# Mutating an antibody Fv against a HicB-like antitoxin domain

The surface covered by the starting antibody ran from a patch of β-strand, across a loop, to the acidic end of a helix. It belonged to a HicB-like antitoxin domain-containing protein from Pseudomonadota.

Target sequence: MRYAIVIERAGNNFSGYVPDLPGCVATGATVEETETELLSAIQFHLEGLREDGVAAPAAESIVEYVFVPAQPCAPGDAPQAARP

Starting Fv: VH: QVQLQESGPGLVKPSETLSLTCTVSGGSISNGIIYWGWIRQPPGKGLEWIGSIDFNGKTYYNPSLKSRVTISVDTSKNQFSLKMNSMTAADTAVYYCARLSPLIGPDGKHYASFYFDYWGQGTLVTVSS VL: QSALTQPPSVSGAPGQRVAISCTGSSAYISPRTAVHWYQQLPRTAPKLLIYGNSERPSGVPDRFSGSQSGTSASLVITGLQPEDEADYFCQSYGYRNNVFVFGTGTKVTVL

The predicted pose of the binder on its target:
């Protein structure tokens, strides 16, 4: 089972959440720490649902990165190639 | 330093739709771990959660009100809104908007919990013919 | 009836200790959930008083304390003062169905 996660900068640290698991969040000093804490939070959340006989929510969210081309500054500027 | 302020009409006729807006200042509504909620309190009575919304527009409603409630968010205006259809005298109450912050507890306990850390001043909505 | 039940009222003289219970089902009060508390002074909005069972926000005096055990939570006010006369509400979150519930409320009277 794979759940999408989102990690955001939050002032001097990071916070993370799980779009398909409301209230399942974590923080950390680094992205890696936040991901580790978020995995632990997901496992705890799913265990709670299992203990109560509640089906885990489907992992339906898809998070994608899209390339947004650089805006040309003036006529004649060549656009740079996109790299996702 | 986050501040919330309700705005909208104080008087609504029976069967009409209530429309309230909450304006958030001193902080951004675009935060993935924060929810935004509406709560009401009939005069002399307790607090009732109406519903909540995240900045992506995903909503959660009190099951007893779900059929007539719509909550929406406008991140460009830093606002969220409540619409409640088919108002009756029983809906007369002070309406609050509030921020819901998740309780961040690691692997041990309580990590799937929220509390209302900032509240608006509240606005009285009277339903009267 | 309500998901979280509180006594309707409690009273005490200045300087005394009062306790407010909040009881519910394991869906709302359990080792996996937390109870939060709000103070509502007359004619004002509720204000967060305790979160995460026992944590005090900045500016809340240490005479307010909270705890949770089993399917019950408790708010304790020691050294009761006249300005503590208010309504107090507990609150929890049901992670099974993503609902927020408030307790029935307790009026604290200072004699």
């Amino acid at each position: 089972m794979r759940y999408a996660i989102v990690i955001e900068r939050a002032g001097n640290n990071f916070s993370g959440y799980v779009p398909d698991l409301p209230g399942c969040v974590a923080t950390g000093a680094t992205v890696e720490e936040t991901e580790t804490e978020l995995l632990s939070a997901i496992q705890f959340h799913l265990e709670g649902l299992r203990e109560d006989g509640v089906a885990a929510p489907a992992a339906e969210s898809i998070v994608e990165y899209v390339f947004v081309p650089a805006q040309p500054c003036a006529p004649g500027d060549a656009p740079q190639a996109a790299r996702p | 330093q986050v501040q919330l302020q309700e705005s909208g009409p104080g008087l609504v006729k029976p069967s009409e739709t209530l429309s309230l807006t909450c304006t958030v200042s001193g902080g951004s509504i675009s935060n993935g771990i924060i929810y935004w909620g509406w709560i009401r309190q009939p005069p002399g009575k307790g607090l009732e959660w109406i519903g909540s919304i995240d900045f992506n527009g995903k909503t959660y409603y009190n099951p007893s009100l779900k059929s007539r409630v719509t909550i929406s968010v406008d991140t460009s205006k830093n606002q969220f809104s409540l619409k409640m259809n088919s108002m009756t005298a029983a809906d007369t109450a002070v309406y609050y908007c509030a921020r819901l912050s998740p309780l961040i507890g690691p692997d041990g306990k309580h990590y799937a919990s929220f509390y209302f850390d900032y509240w608006g001043q509240g606005t009285l909505v009277t339903v009267s013919s | 009836q309500s998901a979280l039940t509180q006594p309707p009222s409690v009273s005490g003289a200045p300087g005394q200790r009062v306790a407010i219970s909040c009881t519910g089902s394991s869906a709302y009060i359990s080792p996996r959930t937390a109870v939060h508390w709000y103070q509502q002074l007359p004619r004002t909005a509720p204000k967060l008083l305790i979160y995460g069972n026992s944590e005090r926000p900045s500016g809340v005096p240490d005479r307010f304390s909270g705890s949770q055990s089993g399917t019950s939570a408790s708010l304790v006010i020691t050294g009761l003062q006249p300005e503590d006369e208010a309504d107090y509400f507990c609150q929890s979150y049901g992670y099974r169905n993503n609902v927020f519930v408030f307790g029935t409320g307790t009026k604290v009277t200072v004699l």

Binder residues carry H: or L: for the heavy or light chain, target residues have no prefix, and numbering is sequential along each chain. The heavy chain lay over Ser15, Tyr17 and Val25 in the strands and Pro22 and Gly23 in the loop, while the light chain mainly covered the stretch from Phe44 to Val54.

All structures and effects on binding described here came from computer prediction, not from laboratory measurement. Each trial mutated the best design so far, called the reference, and was compared with it.

## Trial 1: H:F114S

The complex with H:F114S was predicted to be looser than the reference complex. H:Phe114, in CDR-H3, had rested against Gly23. Glycine leaves backbone exposed for a flat ring to cover, which serine probably could not do. The variant could not be placed reliably, so its contacts were unknown.

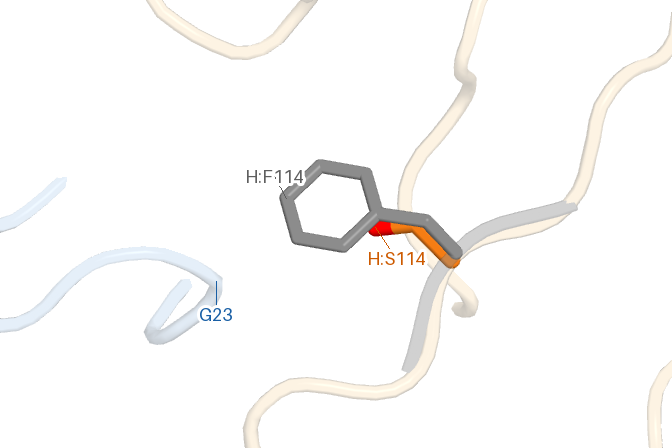
H:F114S near Gly23, with the old side chain in gray, the new one in orange and target residues in blue. In every panel, a dashed line is a polar contact in that particular model; the text goes by what most predictions agree on, which may be fewer bonds.

## Trial 2: L:N98E

There was reason to expect that L:N98E would leave binding about the same. L:Asn98, in CDR-L3, had leaned on Pro22, whereas glutamate only grazed it. That contact seemed to contribute little, and the reference stayed.

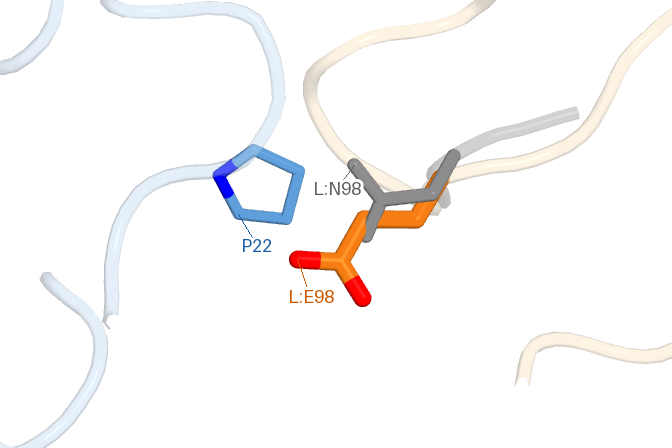
L:N98E beside Pro22.

## Trial 3: L:R32H

On this prediction, L:R32H made no real difference to binding. L:Arg32, in CDR-L1, had lain along Phe44, Glu47 and Gly48, with a hydrogen bond to the Phe44 backbone and a salt bridge to Glu51. Histidine covered the same residues and hydrogen-bonded to Glu51, which apparently sufficed. Arginine was retained.

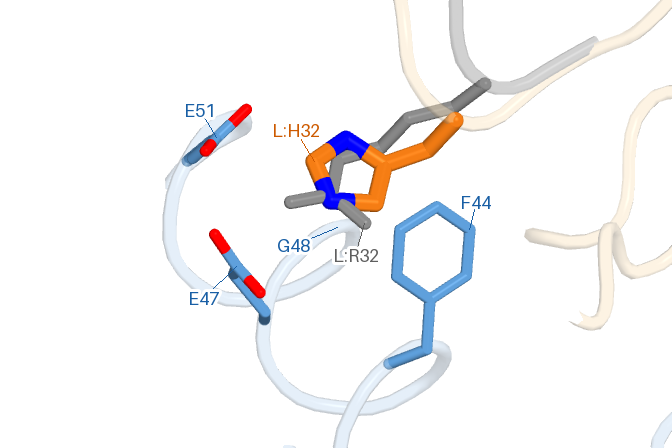
L:R32H with Phe44, Glu47, Gly48 and Glu51.

## Trial 4: H:I33P, H:A112S and H:S113T

Together, H:I33P, H:A112S and H:S113T were flagged for a large predicted affinity gain, and this variant became the reference. In CDR-H1, H:Ile33 had touched Ser15, Tyr17 and Val25, while proline kept only Tyr17. In CDR-H3, H:Ala112 had skimmed Gly23 and His45, and serine's hydroxyl now hydrogen-bonded to His45. H:Thr113 brushed Gly23, where serine had made no lasting contact.

Elsewhere, H:Tyr35 met Pro22, H:His110 met Ser40 and L:Arg96 met Leu49. Hydrogen bonds from the H:Gly32 backbone to Glu8 and from L:Tyr95 to Asp52 disappeared, as did L:Asn98's packing against Pro22. A stiffer CDR-H1 and the new bond to His45 may both have helped, but no mutation could be credited alone.

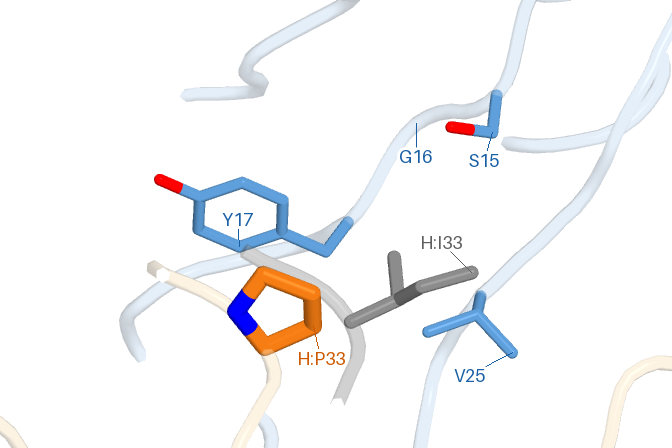
H:I33P with Ser15, Gly16, Tyr17 and Val25.

## Trial 5: H:P33E, H:F114V and L:R32Y

The predicted effect of H:P33E, H:F114V and L:R32Y was to weaken binding greatly, and no trustworthy binding arrangement emerged. In the reference, H:Pro33 touched Tyr17, H:Phe114 covered Pro22 and Gly23, and L:Arg32 formed salt bridges with Glu47 and Glu51. The added negative charge, the lost ring or the lost positive charge could each have been responsible.

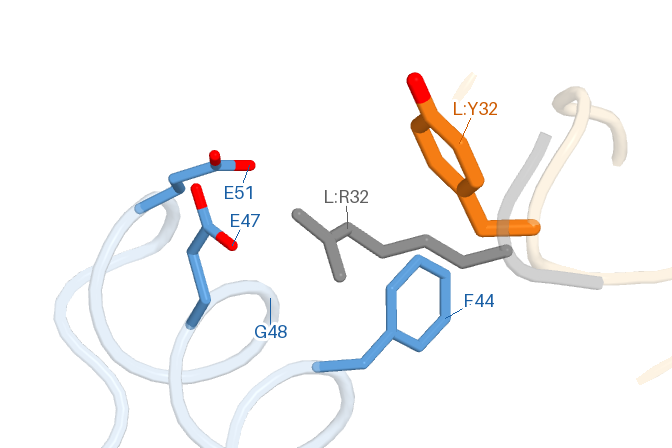
L:R32Y, laid onto the reference pose, with Phe44, Glu47, Gly48 and Glu51.

## Trial 6: H:S112R

When binding was assessed for H:S112R, the variant was predicted to bind far less strongly than the reference. Arginine pressed against His45 and Gly48 but gave up serine's hydrogen bond to His45. L:Tyr95 regained its bond to Asp52 while losing contact with Gly48, and H:His110 left Ser40. The site seemed to suit a small polar residue, with a long one displacing its neighbors.

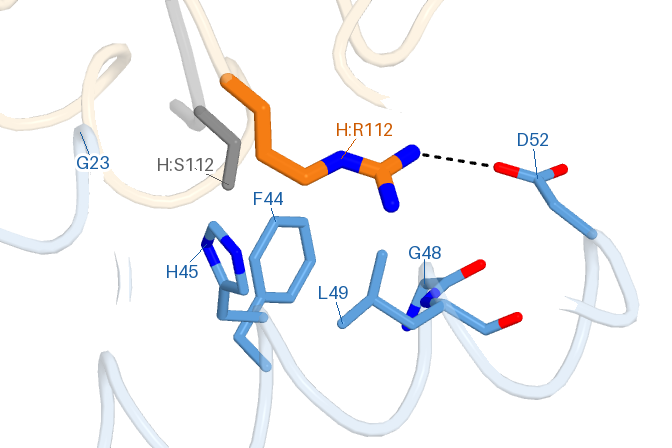
H:S112R with nearby Phe44, His45, Gly48 and Leu49.

## Trial 7: H:P106E

The modelled complex with H:P106E was about as tight as the reference complex. Neither proline nor glutamate at this CDR-H3 position held a contact with the target, which probably explained the tolerance. Proline stayed.

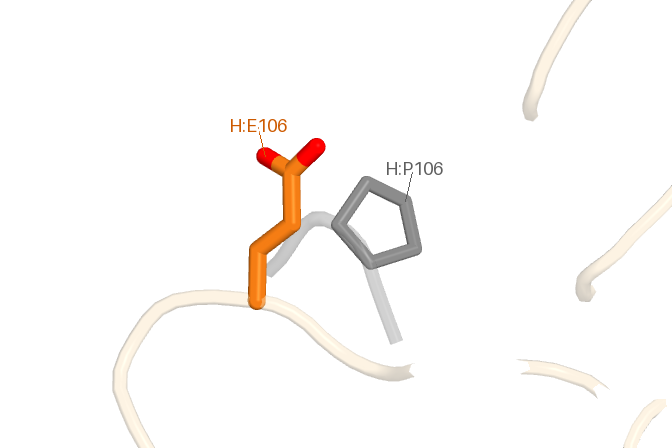
H:P106E, with no target residue close enough to be drawn.

## Trial 8: L:R96K

L:R96K was expected to make binding neither stronger nor weaker. Like arginine, lysine at this CDR-L3 position lay against Leu49, Asp52 and Val54 and formed a salt bridge with Asp52. Both offer a greasy stem and a positive tip, apparently what this spot required. The reference was unchanged.

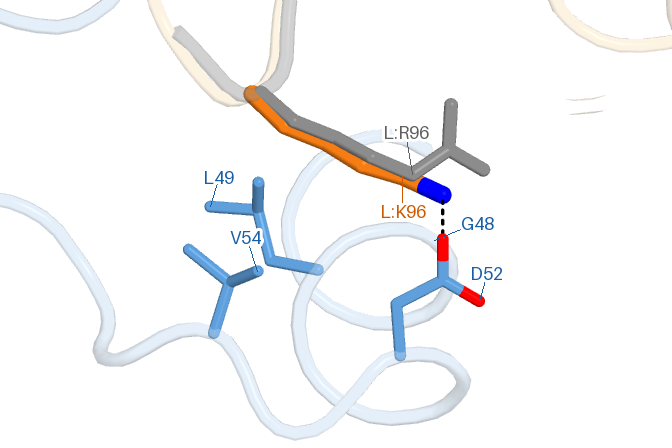
L:R96K with Gly48, Leu49, Asp52 and Val54.

## Trial 9: H:I104V

By this prediction, H:I104V left binding much as it was. H:Ile104, in CDR-H3, had spanned Val25, Ala26 and Thr27, and the shorter valine missed Ala26. L:Tyr95 gained a hydrogen bond to the Gly48 backbone, while L:Arg96 lost Leu49. Trimming a methyl group seemed to matter little, and the mutation was not kept.

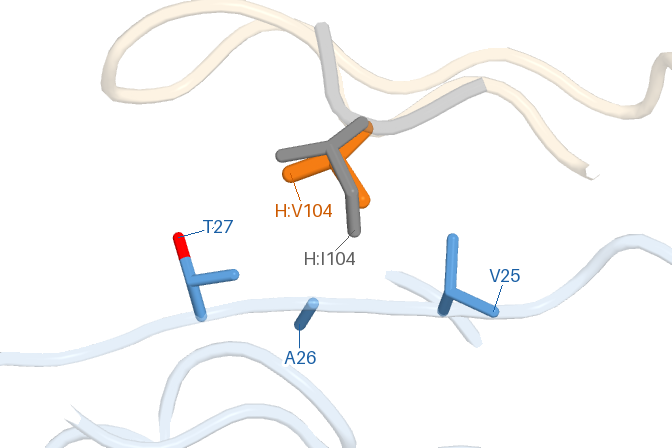
H:I104V over Val25, Ala26 and Thr27.

## Trial 10: H:L103P

H:L103P was flagged for a large predicted loss of affinity, and the variant had no dependable placement. H:Leu103 had only glanced off Val25, so lost contact hardly explained this. Proline restricts the backbone and removes its amide hydrogen, which may have distorted CDR-H3.

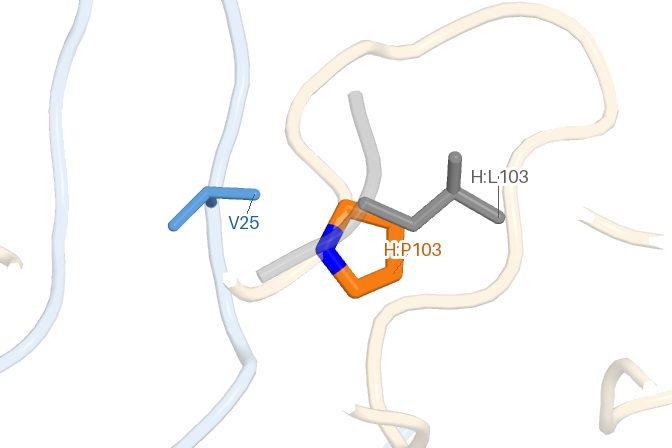
H:L103P, laid onto the reference pose, beside Val25.

## Trial 11: H:I104Y

What H:I104Y did to predicted binding was strengthen it, making this variant the reference. Tyrosine preserved isoleucine's contacts with Val25, Ala26 and Thr27 and added a hydrogen bond to Ser15. Since valine and isoleucine had performed alike, the benefit plausibly came from a broad ring with a polar tip reaching across the strands.

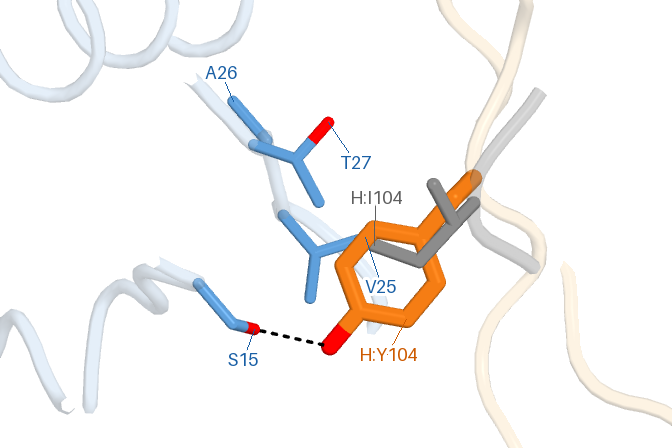
H:I104Y with Ser15, Val25, Ala26 and Thr27.

## Trial 12: H:G108S

The H:G108S variant was predicted to bind about as strongly as the reference. H:Gly108, in CDR-H3, had only just reached Glu37, and serine hydrogen-bonded to it. A bond at the rim may merely replace one to water. Glycine was retained.

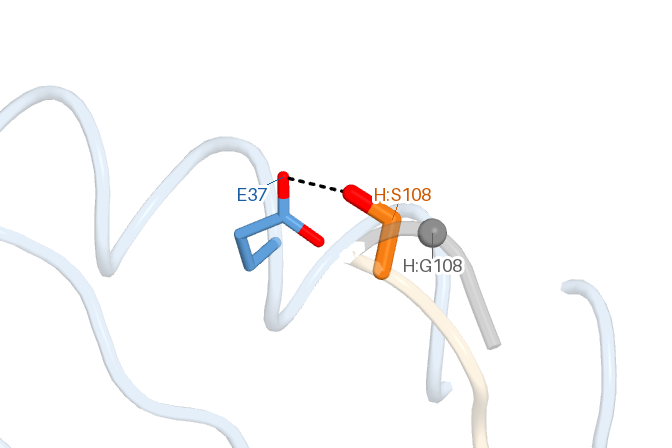
H:G108S beside Glu37.

## Trial 13: H:G32K, L:Y93K and L:N98P

The complex bearing H:G32K, L:Y93K and L:N98P was predicted to be far looser than the reference complex, and its geometry was uncertain. Beforehand, H:Gly32 had lightly touched Tyr17, as L:Tyr93 and L:Asn98 had Pro22. Such faint contacts did not account for the result. Losing a glycine, replacing an aromatic ring or inserting a proline might each have reshaped a loop.

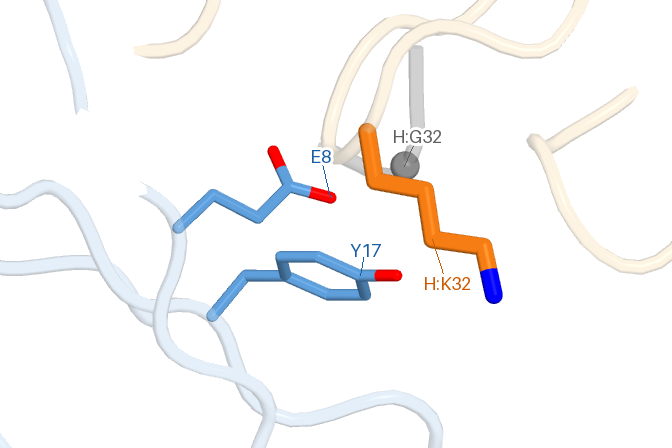
H:G32K, laid onto the reference pose, with Glu8 and Tyr17.

## Trial 14: H:D54N

There was reason to expect stronger binding with H:D54N, which was carried into the reference. Neither aspartate nor asparagine at this CDR-H2 position contacted the target consistently, and the only gain was renewed packing of L:Arg32 against Glu47. Removing a negative charge near an acidic target may have helped, but the contacts did not establish a cause.

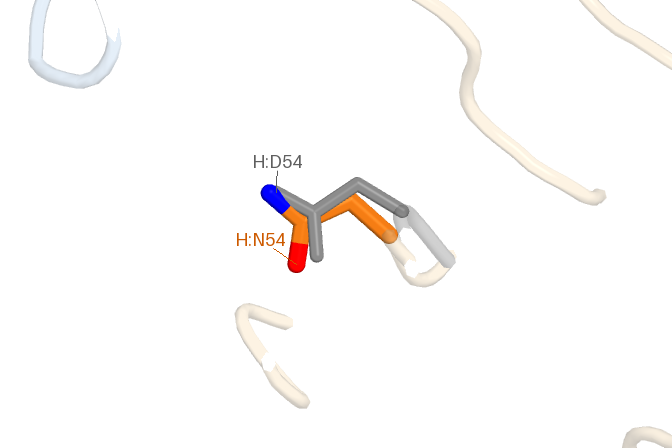
H:D54N, with no target residue close enough to be drawn.

## Trial 15: H:P106E

Tried on the updated reference, H:P106E again made no appreciable difference to predicted binding. Both side chains remained clear of the target, so added negative charge was apparently not costly everywhere. Proline stayed.

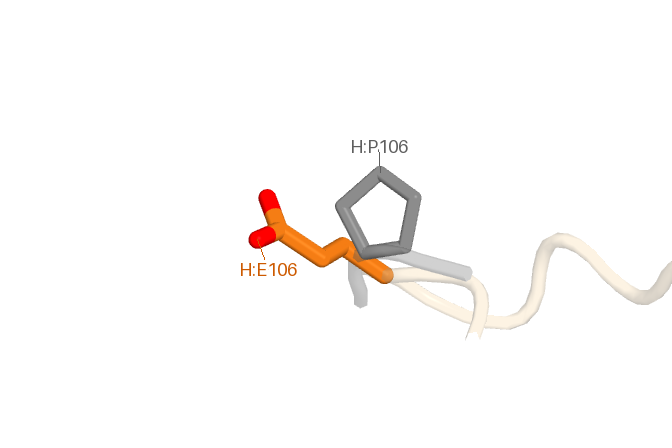
H:P106E, with no target residue within drawing range.

## Trial 16: L:S30G

L:S30G was flagged as probably neutral for predicted affinity. Neither serine nor glycine at this CDR-L1 position engaged the target, and any added flexibility seemed harmless. The mutation was not adopted.

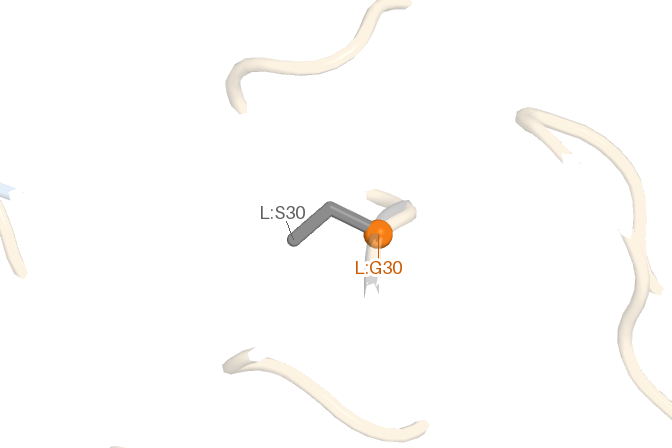
L:S30G, with no target residue near enough to be drawn.

## The final design

The best design came from trial 14 and carried H:I33P, H:D54N, H:I104Y, H:A112S and H:S113T. It was predicted to bind far better than the starting antibody, with a confidently modelled interface.

Final Fv: VH: QVQLQESGPGLVKPSETLSLTCTVSGGSISNGPIYWGWIRQPPGKGLEWIGSINFNGKTYYNPSLKSRVTISVDTSKNQFSLKMNSMTAADTAVYYCARLSPLYGPDGKHYSTFYFDYWGQGTLVTVSS VL: QSALTQPPSVSGAPGQRVAISCTGSSAYISPRTAVHWYQQLPRTAPKLLIYGNSERPSGVPDRFSGSQSGTSASLVITGLQPEDEADYFCQSYGYRNNVFVFGTGTKVTVL

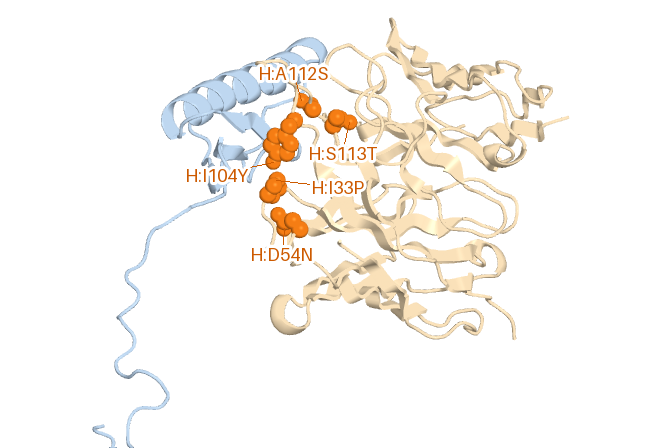
The final complex, with the target in pale blue, the binder in pale orange and side chains that differ from the start as orange spheres.

## What this target wants from a binder

Over the strands and loop, the predictions favored rings: H:Pro33 against Tyr17, H:Tyr35 and H:Tyr60 against Pro22, H:Pro102 against Gly23 and Val25, and H:Phe114 over Pro22 and Gly23. At H:104, tyrosine outperformed isoleucine along Val25 to Thr27, although its bond to Ser15 was absent from the final model.

Along the helix, they favored small, polar H:Ser112 bonding to His45, flanked by H:His110 at Ser40, Ala41 and Phe44 and by L:Tyr95 at His45, Gly48 and Leu49. The acidic end suited arginine or histidine at L:32, facing Glu47 and Glu51, and arginine or lysine at L:96, facing Asp52. Away from direct contact, asparagine was preferred to aspartate at H:54.

The predictions argued against replacing H:Phe114 with serine, crowding H:112 with arginine, or putting proline at H:103. Even lightly contacting loop residues deserved caution, and an extra hydrogen bond at the rim brought no predicted gain.